The target was the GSKIP domain-containing protein from Deinococcus.

Target sequence: MNVTRHFSDTRTPEGRVRFLLSSDRVQLRAEGKGWQHQSNHQSLEEAANFLAVVPNIPQRLYEQTLGDLEQQLAFAGAA

Starting antibody Fv, with VH and VL each numbered sequentially: VH: QVQLVQSGAEVKKPGASVKVSCKAFGYTFTSSSIHWVRQAPGQGLEWVGWIYPFFGATNYAQKFQGRVTMTRDTSISTAYMELSRLRSDDTAVYYCARFDTEDDGFDIWGQGTMVTVSS VL: DIQMTQSPSSVSASVGDRVTIACRASESVYDSLNWYQQRPGKAPQLLIYAASNLQSGVPSRFSGSGSGTDFTLTINSLQPEDFATYYCQQDYYTPITFGGGTKLEIK

Predicted starting complex, target first:
């Protein structure tokens, strides 16, 4: 069955970035004041790398997102 | 004790490439981005690009796209910037700097690496 | 790209003076504006982050203000060590961009 769940959900004053997992894809959802972005990827790594080229993403939001995603991956690996 | 230590000065001919290293000490290297900034003699600061070491994600200023490659080796906490097809106006001091997500901004800078391109 | 215009390009001042330096962004960077000091032959050092927050270890005679497109750095009661070049920098969008610099010279 295809089940979608949040892997990482970053919020800052500049916006929000979510990584959502399903059995067959990773969905990247990014949004902020006056902009939004959604795309699908084969892996978290691919999605994280693509985030670097999303137009209009504030730098603070992007860097916090990568830190949060890294932290989630570390917890998942430890479990 | 947090610091960034860069490789030594380089003298190159036009058309060559240079690879500058930036070794991190005293913090978790993978969890903060490294930005590269250059300064030509007597000039201001110019951003070259950045890398996020955990993922290897990069973003380059358009001016350098196609000539710059930023990489890292997480096992030795070291970031690299390679600039190819050098020309005389690439002569500059190249800095690496850490972006601090708590305080924002470039809170730790390397000492700089002078790259001289002369024929 | 967000262009940063810094003024003046140089200032002559005396120890004890108050100096202000202006920085204007070509579009709103909200509070994503930092200030750096660079002494000759040295790497830049962060003074002010997020428009108005003083970096740890920076003397309280430095202050930043502004938001959106117009920002100022103020140095109260100049000291001999303050004669340096000052840069503003936006970190809201890539490419990260700096102002042209303000050289503060002893009168």
């Amino acid at each position: 069955m295809n089940v979608t769940r949040h892997f990482s959900d970053t919020r800052t004053p500049e916006g929000r970035v979510r990584f959502l997992l399903s059995s067959d894809r990773v969905q990247l959802r990014a949004e902020g004041k006056g902009w939004q972005h959604q795309s699908n990827h084969q892996s978290l790594e691919e999605a994280a790398n693509f985030l670097a080229v999303v137009p209009n993403i504030p730098q603070r939001l992007y860097e916090q997102t990568l830190g949060d995603l890294e932290q989630q991956l570390a917890f998942a690996g430890a479990a | 004790q947090v610091q960034l230590v860069q490789s030594g000065a380089e003298v190159k001919k036009p058309g060559a490439s240079v690879k500058v290293s930036c070794k991190a000490f005293g913090y978790t290297f993978t969890s903060s981005s490294i930005h590269w900034v250059r300064q030509a003699p007597g000039q201001g600061l110019e951003w070259v690009g950045w890398i996020y070491p955990f993922f290897g994600a990069t973003n380059y200023a358009q001016k350098f796209q196609g000539r710059v490659t930023m990489t890292r080796d997480t096992s030795i906490s070291t970031a690299y910037m390679e600039l190819s097809r050098l020309r005389s106006d690439d002569t500059a001091v190249y800095y690496c700097a850490r972006f601090d997500t708590e305080d924002d901004g470039f809170d730790i800078w390397g000492q700089g690496t002078m790259v001289t391109v002369s024929s | 790209d967000i262009q940063m215009t810094q003024s003046p390009s140089s200032v002559s001042a005396s120890v004890g003076d108050r100096v202000t330096i202006a920085c204007r962004a070509s579009e709103s960077v909200y509070d994503s504006l930092n200030w750096y000091q660079q002494r000759p032959g040295k790497a830049p050092q962060l003074l002010i982050y997020a428009a108005s927050n003083l970096q740890s270890g920076v003397p309280s005679r430095f202050s930043g203000s502004g938001s959106g497109t117009d920002f100022t750095l103020t140095i109260n009661s100049l000291q001999p060590e303050d004669f340096a070049t000052y840069y503003c920098q936006q970190d809201y969008y890539t490419p990260i961009t700096f102002g042209g610099g303000t050289k503060l010279e002893i009168k």

All structures and binding outcomes described here were computed, and none was measured.

## Round 1

The first variant combined VH S31G/W50V/Y52G with VL Y92F. VH Ser31 and Tyr52 had hydrogen-bonded to target Glu70, VH Trp50 and Tyr52 had covered Leu66, and the tryptophan also met Tyr62. VL Tyr92 had rested on target Pro58, its backbone bonded to that of Gln59.

Predicted binding was much weaker, with no reliable pose, so the starting design remained the baseline. Removing two large rings may have uncovered a hydrophobic patch.

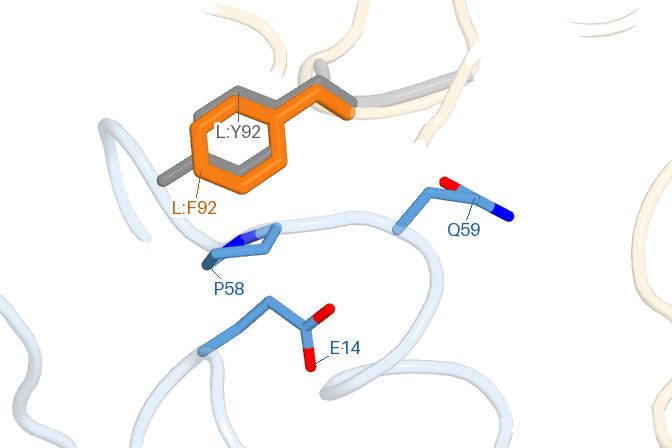
VL Y92F near target Glu14, Pro58 and Gln59, with the old side chain gray, the new one orange and target residues blue. Only one of the repeated predictions is pictured each time, with dashes for its possible hydrogen bonds; the discussion ignores those that don't recur across predictions.

## Round 2

VH F54R replaced a ring lying against target Glu70 and Leu73, and VL Y93A one spanning target Asn56, Ile57 and Pro58. The pair was expected to reduce affinity sharply and was dropped. No dependable complex emerged; any attraction between arginine and Glu70 apparently could not repay the lost packing.

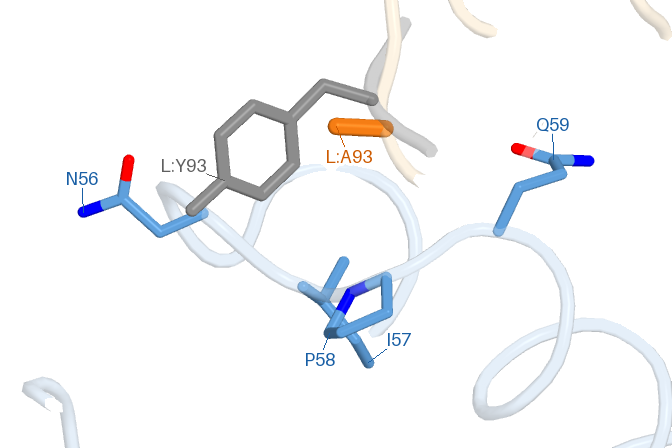
VL Y93A beside target Asn56, Ile57, Pro58 and Gln59.

## Round 3

VH N59D/T101N accompanied VL Y30H/D31Y. In that order, the old residues had bonded to the backbone of target Ala52, touched Glu63, leaned on Lys33 and formed a salt bridge with Arg60. Predicted binding fell far below the baseline, and the new contacts were uncertain. Losing the salt bridge was one plausible cause.

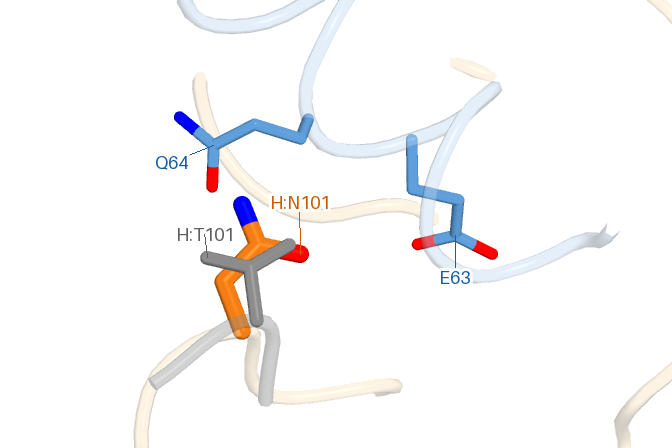
VH T101N near target Glu63 and Gln64.

## Round 4

VH S31N altered a hydrogen-bond partner of target Glu70, while VL T94A shortened a residue that grazed target Gln59. Predicted binding was weaker, and neither was kept. The variant could not be placed reliably, though asparagine may have fitted less well than the compact serine.

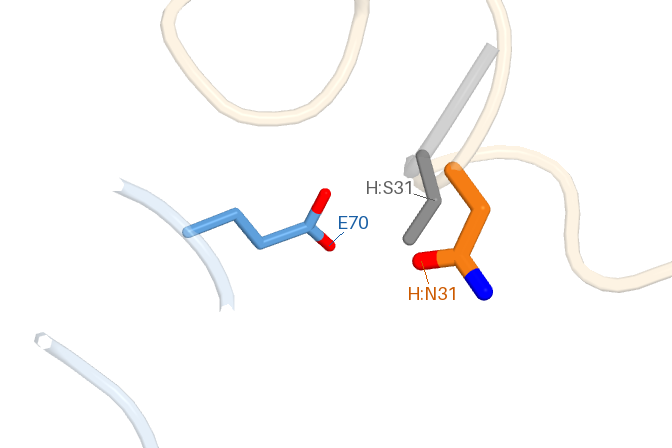
VH S31N next to target Glu70.

## Round 5

VH F99Y/D100N/G105A changed three CDR-H3 residues, of which only Phe99 had steadily touched the target, at Glu63. The set was expected to enhance affinity and became the baseline.

VH Tyr99 kept that contact, VH Asn100 and Ala105 made no lasting ones, and VH Phe55 additionally reached target Glu70. Removing a negative charge near an acidic helix, or stiffening the loop, might have helped, but the contacts did not single out a cause.

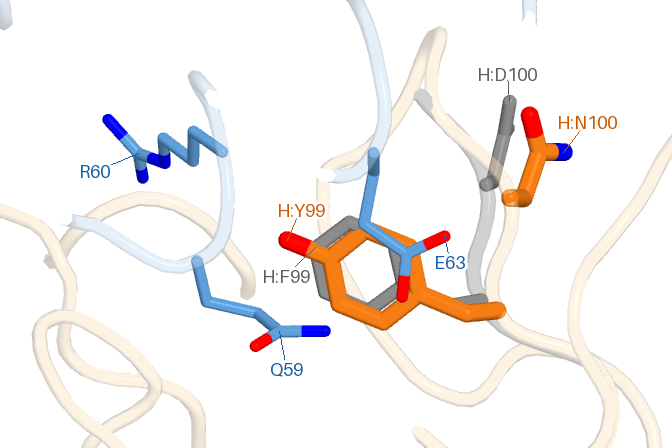
VH F99Y/D100N with target Gln59, Arg60 and Glu63.

## Round 6

VH F55I was paired with VL Y93F. VH Phe55 had nestled among target Ala48, Leu66, Leu69, Glu70 and Leu73, while VL Tyr93 lay along the target's Asn56–Pro58 loop. Much weaker predicted binding left the baseline unchanged. The pose was unresolved, but the result suggested that hydrophobicity alone was insufficient: the flat VH ring, the VL hydroxyl or both probably mattered.

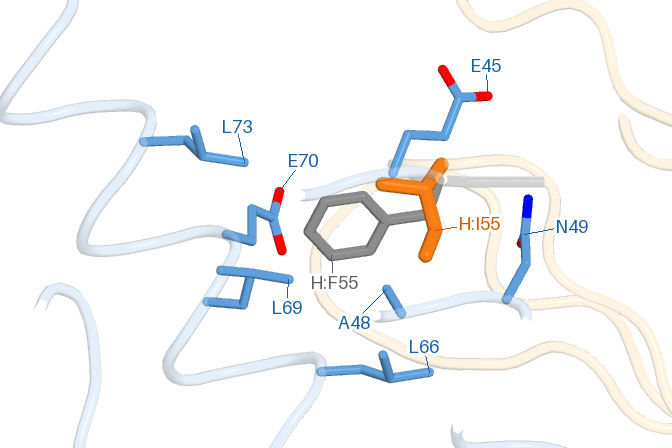
VH F55I among target Ala48, Leu66, Leu69, Glu70 and Leu73.

## Round 7

VH T30R/F55Y and VL D31Y/Y93V revisited both aromatic sites. They also replaced VH Thr30, which brushed target Glu70, and VL Asp31, the salt-bridge partner of target Arg60. This combination was expected to reduce affinity greatly and was discarded. It gave no trustworthy structure; possible costs included the lost charge pair and a hydroxyl pushed among the target's leucines.

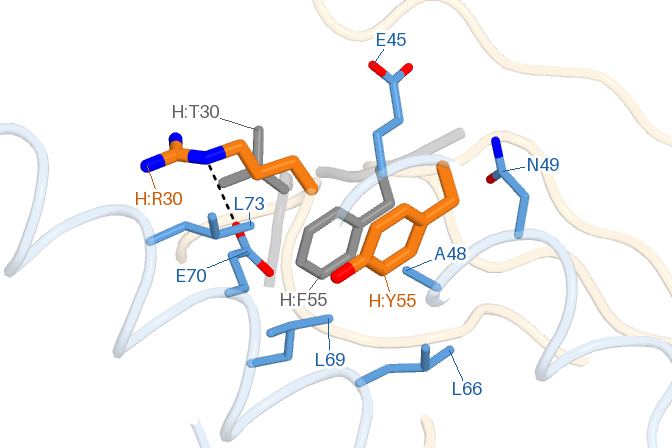
VH T30R/F55Y near target Ala48, Leu66, Leu69, Glu70 and Leu73.

## Round 8

VH A57G was combined with VL S32A/L33F/I96F. VH Ala57 had met target Asn49 through packing and a backbone hydrogen bond. In VL, Ser32 had bonded to target Arg60, Leu33 had no persistent contact, and Ile96 just reached target Gln59. Predicted binding was much stronger, and all four substitutions entered the baseline.

VH Gly57 kept the backbone bond, VL Phe96 packed against target Gln59, and VL Ala32 and Phe33 made no regular contact. VH Trp50 gained target Ala52, and VH Tyr52 gained Tyr62 and Glu63. Meanwhile VH Trp50 and Phe55 left target Leu66, and VH His35 lost its bond to Glu63. A smaller residue at one site and a larger one at another may have let the Fv settle more snugly.

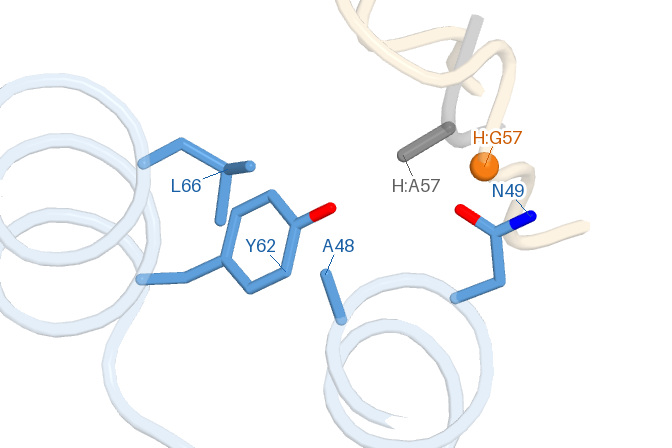
VH A57G with target Ala48, Asn49, Tyr62 and Leu66.

## Round 9

VH Y52N/Y99Q exchanged two rings for amides. VH Tyr52 had covered target Tyr62, Glu63 and Leu66, and VH Tyr99 had met Gln59 and Glu63. Predicted binding was far weaker than for the new baseline, with no settled orientation. The amides probably offered too little surface to the helix.

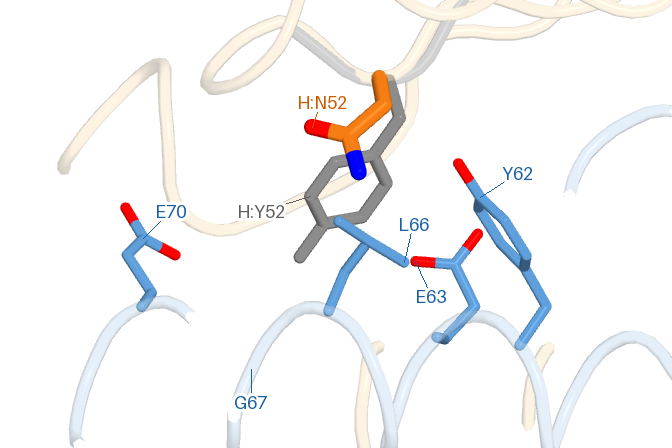
VH Y52N, overlaid on the baseline pose, near target Tyr62, Glu63 and Leu66.

## Round 10

VH F54K/F55A replaced adjacent phenylalanines, the first touching target Glu70 and Leu73, the second Glu45, Ala48 and Leu73. The change was expected to reduce affinity severely and was rejected. Although the new contacts could not be assigned, this surface seemed to need nonpolar cover more than a complementary charge.

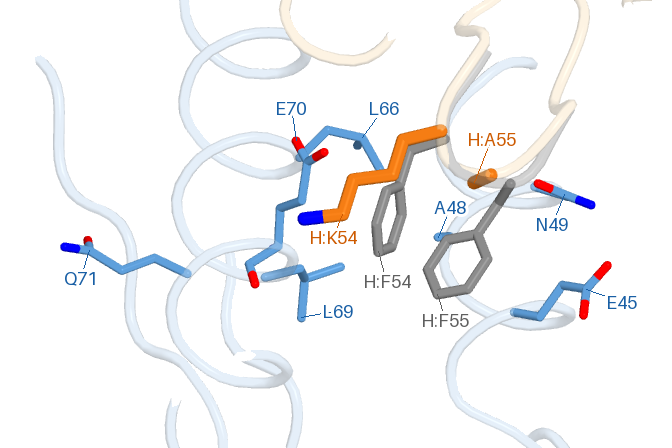
VH F54K/F55A, superimposed on the baseline pose, beside target Glu45, Ala48 and Glu70.

## Round 11

VL Y30V/Y93G removed tyrosines that rested on target Lys33 and Asn56, respectively. Predicted binding was much weaker, and the baseline stood. No convincing pose was found. The smaller residues presumably fell short of these target loops, and glycine may also have loosened CDR-L3.

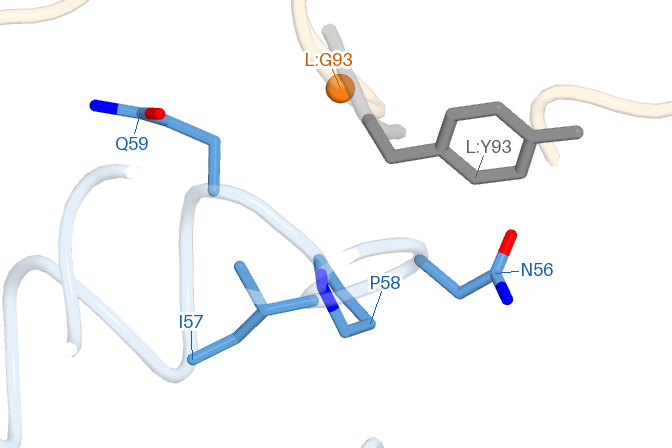
VL Y93G by target Asn56, Ile57, Pro58 and Gln59.

## Round 12

VL F33L/Y93I restored leucine at a position without steady target contact and replaced the tyrosine on target Asn56. Together they were expected to reduce affinity greatly, so neither was retained.

VL Ile93 only skimmed target Asn56, Ile57 and Pro58, and VL Leu33 remained out of contact. VL Tyr30 lost target Lys33 and VH Tyr52 lost Glu63, although VH Phe55 regained Leu66 and Leu69. Poorer loop packing was a likely cost, but VL Phe33 might also have supported the site from within.

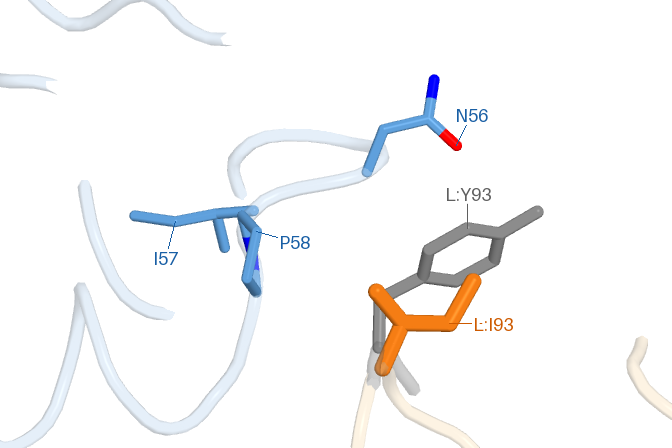
VL Y93I alongside target Asn56, Ile57 and Pro58.

## Round 13

VH F55N/N59V came with VL Y92V. VH Phe55 had contacted target Glu45, Ala48 and Leu73, VH Asn59 had bonded to the Ala52 backbone, and VL Tyr92 had engaged Pro58 and Gln59. Predicted binding was far weaker than the baseline's, and the geometry was uncertain. The loss of two rings and a hydrogen-bonding amide could account for this.

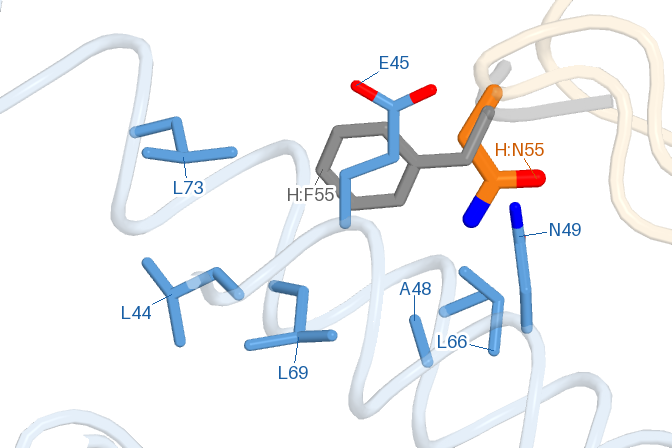
VH F55N, placed on the baseline pose, near target Glu45, Ala48 and Leu73.

## Round 14

VH S31G/S32R/F55K and VL Y92A changed the same two rings, along with VH Ser31, bonded to target Glu70, and VH Ser32, at the fringe of Glu63. The set was expected to reduce affinity sharply and was not adopted. With no clear pose to inspect, the likeliest reading was that positive charges near the target's glutamates again failed to replace aromatic packing.

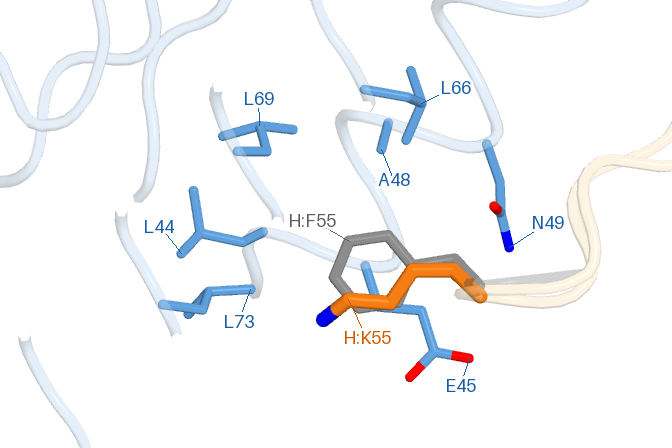
VH F55K, laid onto the baseline pose, among target Glu45, Ala48, Leu69 and Leu73.

## Round 15

VH Y52H/D103I replaced the tyrosine on target Tyr62, Glu63 and Leu66, and a CDR-H3 aspartate with no stable target contact. Predicted binding was stronger, making this the baseline.

VH His52 held target Tyr62 and Leu66, while VH Ile103 found no steady partner. VH Trp50 gained a hydrogen bond to target Gln59, although VH Ser31 lost Glu70 and VL Tyr30 lost Lys33. Histidine preserved a flat ring, unlike the earlier glycine and asparagine, and removing the aspartate may have eased repulsion from the acidic helix. Their contributions could not be separated.

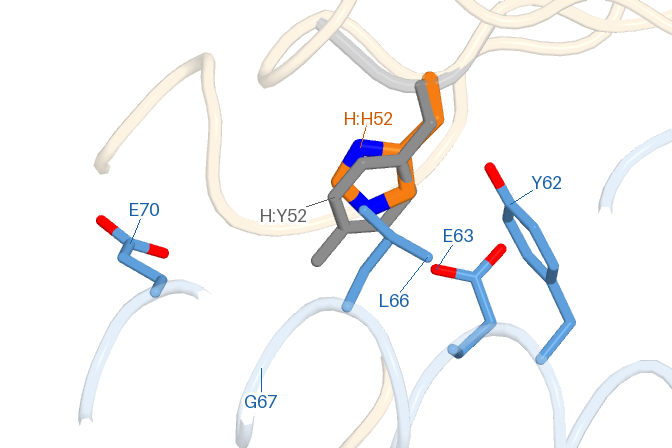
VH Y52H facing target Tyr62, Glu63, Leu66 and Glu70.

## Round 16

VH G57A and VL F96I restored two starting residues. The glycine had bonded through its backbone to target Asn49, and the phenylalanine had lain against Gln59. The reversal was expected to reduce affinity greatly and was set aside.

VH Ala57 touched target Asn49 without the hydrogen bond, VL Ile96 scarcely reached Gln59, and VH Phe55 picked up Leu44. At least one of the two replaced residues therefore seemed important, perhaps glycine for a close backbone approach or phenylalanine for filling space.

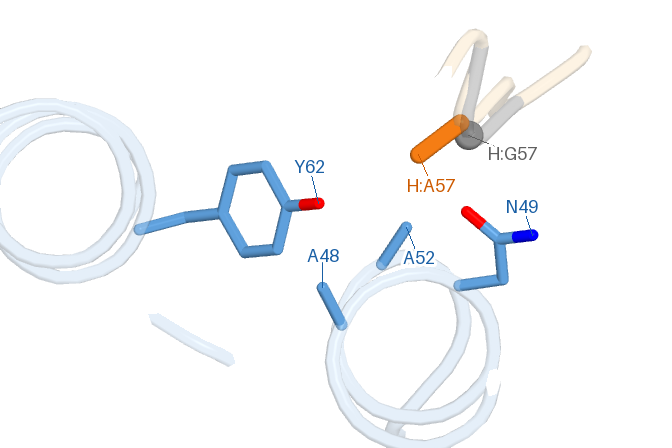
VH G57A near target Ala48, Asn49, Ala52 and Tyr62.

## Round 17

VH G56I/Y99Q was joined by VL D31Q. VH Gly56 had lightly touched target Asn49, VH Tyr99 had covered Gln59 and Glu63, and VL Asp31 had held Arg60 by a salt bridge and a backbone hydrogen bond. Predicted binding was much weaker, leaving the baseline in place. The pose was indeterminate, but crowding in CDR-H2, the missing ring and the neutralized charge were all plausible causes.

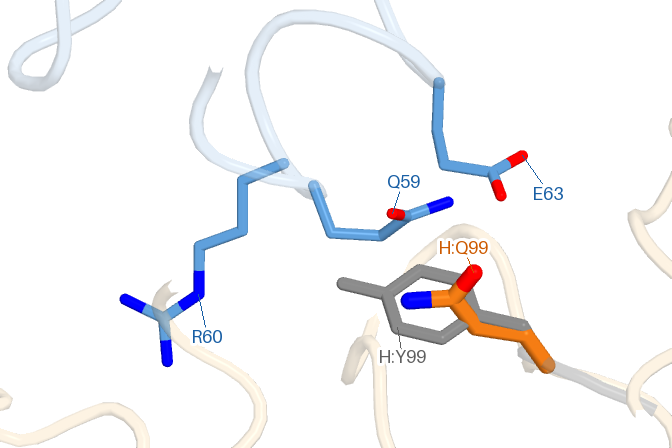
VH Y99Q, overlaid on the baseline pose, with target Gln59, Arg60 and Glu63.

## Round 18

VH H52Y/T101R changed the histidine on target Tyr62 and Leu66 and the threonine on Glu63. The pair was expected to reduce affinity and was not carried forward.

VH Tyr52 kept the histidine's partners, added target Glu63 and bonded to Glu70. VH Arg101 packed against target Glu63 and bonded to its backbone, and VH Phe55 reached Leu69. However, VH Ser33 lost its backbone bond to target Glu63, and VH Trp50 its bond to Gln59. The bulkier residues may have displaced interactions worth more than those they added.

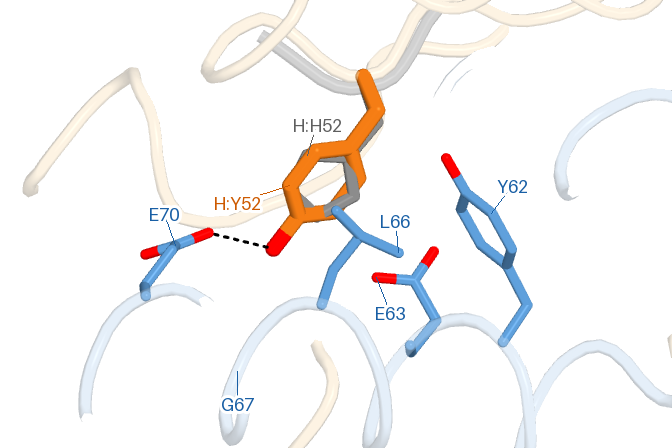
VH H52Y beside target Tyr62, Glu63, Leu66 and Glu70.

## The resulting design

The best design came from round 15 and carried VH Y52H/A57G/F99Y/D100N/D103I/G105A with VL S32A/L33F/I96F. Its modelled interface was confident, and its predicted binding was much stronger than that of the starting Fv.

Final sequence: VH: QVQLVQSGAEVKKPGASVKVSCKAFGYTFTSSSIHWVRQAPGQGLEWVGWIHPFFGGTNYAQKFQGRVTMTRDTSISTAYMELSRLRSDDTAVYYCARYNTEIDAFDIWGQGTMVTVSS VL: DIQMTQSPSSVSASVGDRVTIACRASESVYDAFNWYQQRPGKAPQLLIYAASNLQSGVPSRFSGSGSGTDFTLTINSLQPEDFATYYCQQDYYTPFTFGGGTKLEIK

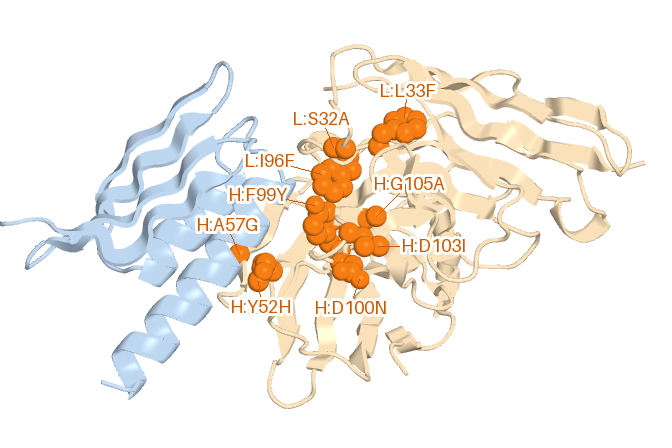
The whole final complex, with the target pale blue, the binder pale orange and side chains that differ from the start as orange spheres.

## What the predictions favored

Because substitutions always came in groups, preferences at single positions remained inferences. The clearest was for aromatic cover over the target's helices: VH Trp50 on Ala52 and Tyr62, VH His52 on Tyr62 and Leu66, VH Phe54 on Leu66, Glu70 and Leu73, and VH Phe55 on Glu45 and Ala48. VH Tyr99 and VL Phe96 flanked target Gln59, while VL Tyr92 and Tyr93 covered the neighboring target loop at Pro58 and Asn56.

Compact polar residues completed the fit. VH Asp104 and VL Asp31 paired with target Arg60, VH Ser33 and Thr101 met Glu63, and VH Asn59 bonded to the Ala52 backbone. Glycine at VH 57 offered a backbone bond to target Asn49.

The predictions disfavored variants that traded interface rings for small, aliphatic, amide or positively charged side chains, or that removed the charge of VL Asp31. Even conservative changes at VH Phe55, VL Tyr92 and VL Tyr93 appeared only in designs with much weaker predicted binding. The favored designs kept these rings and both acidic partners of target Arg60, while shedding CDR-H3 aspartates that had no steady partner on the target.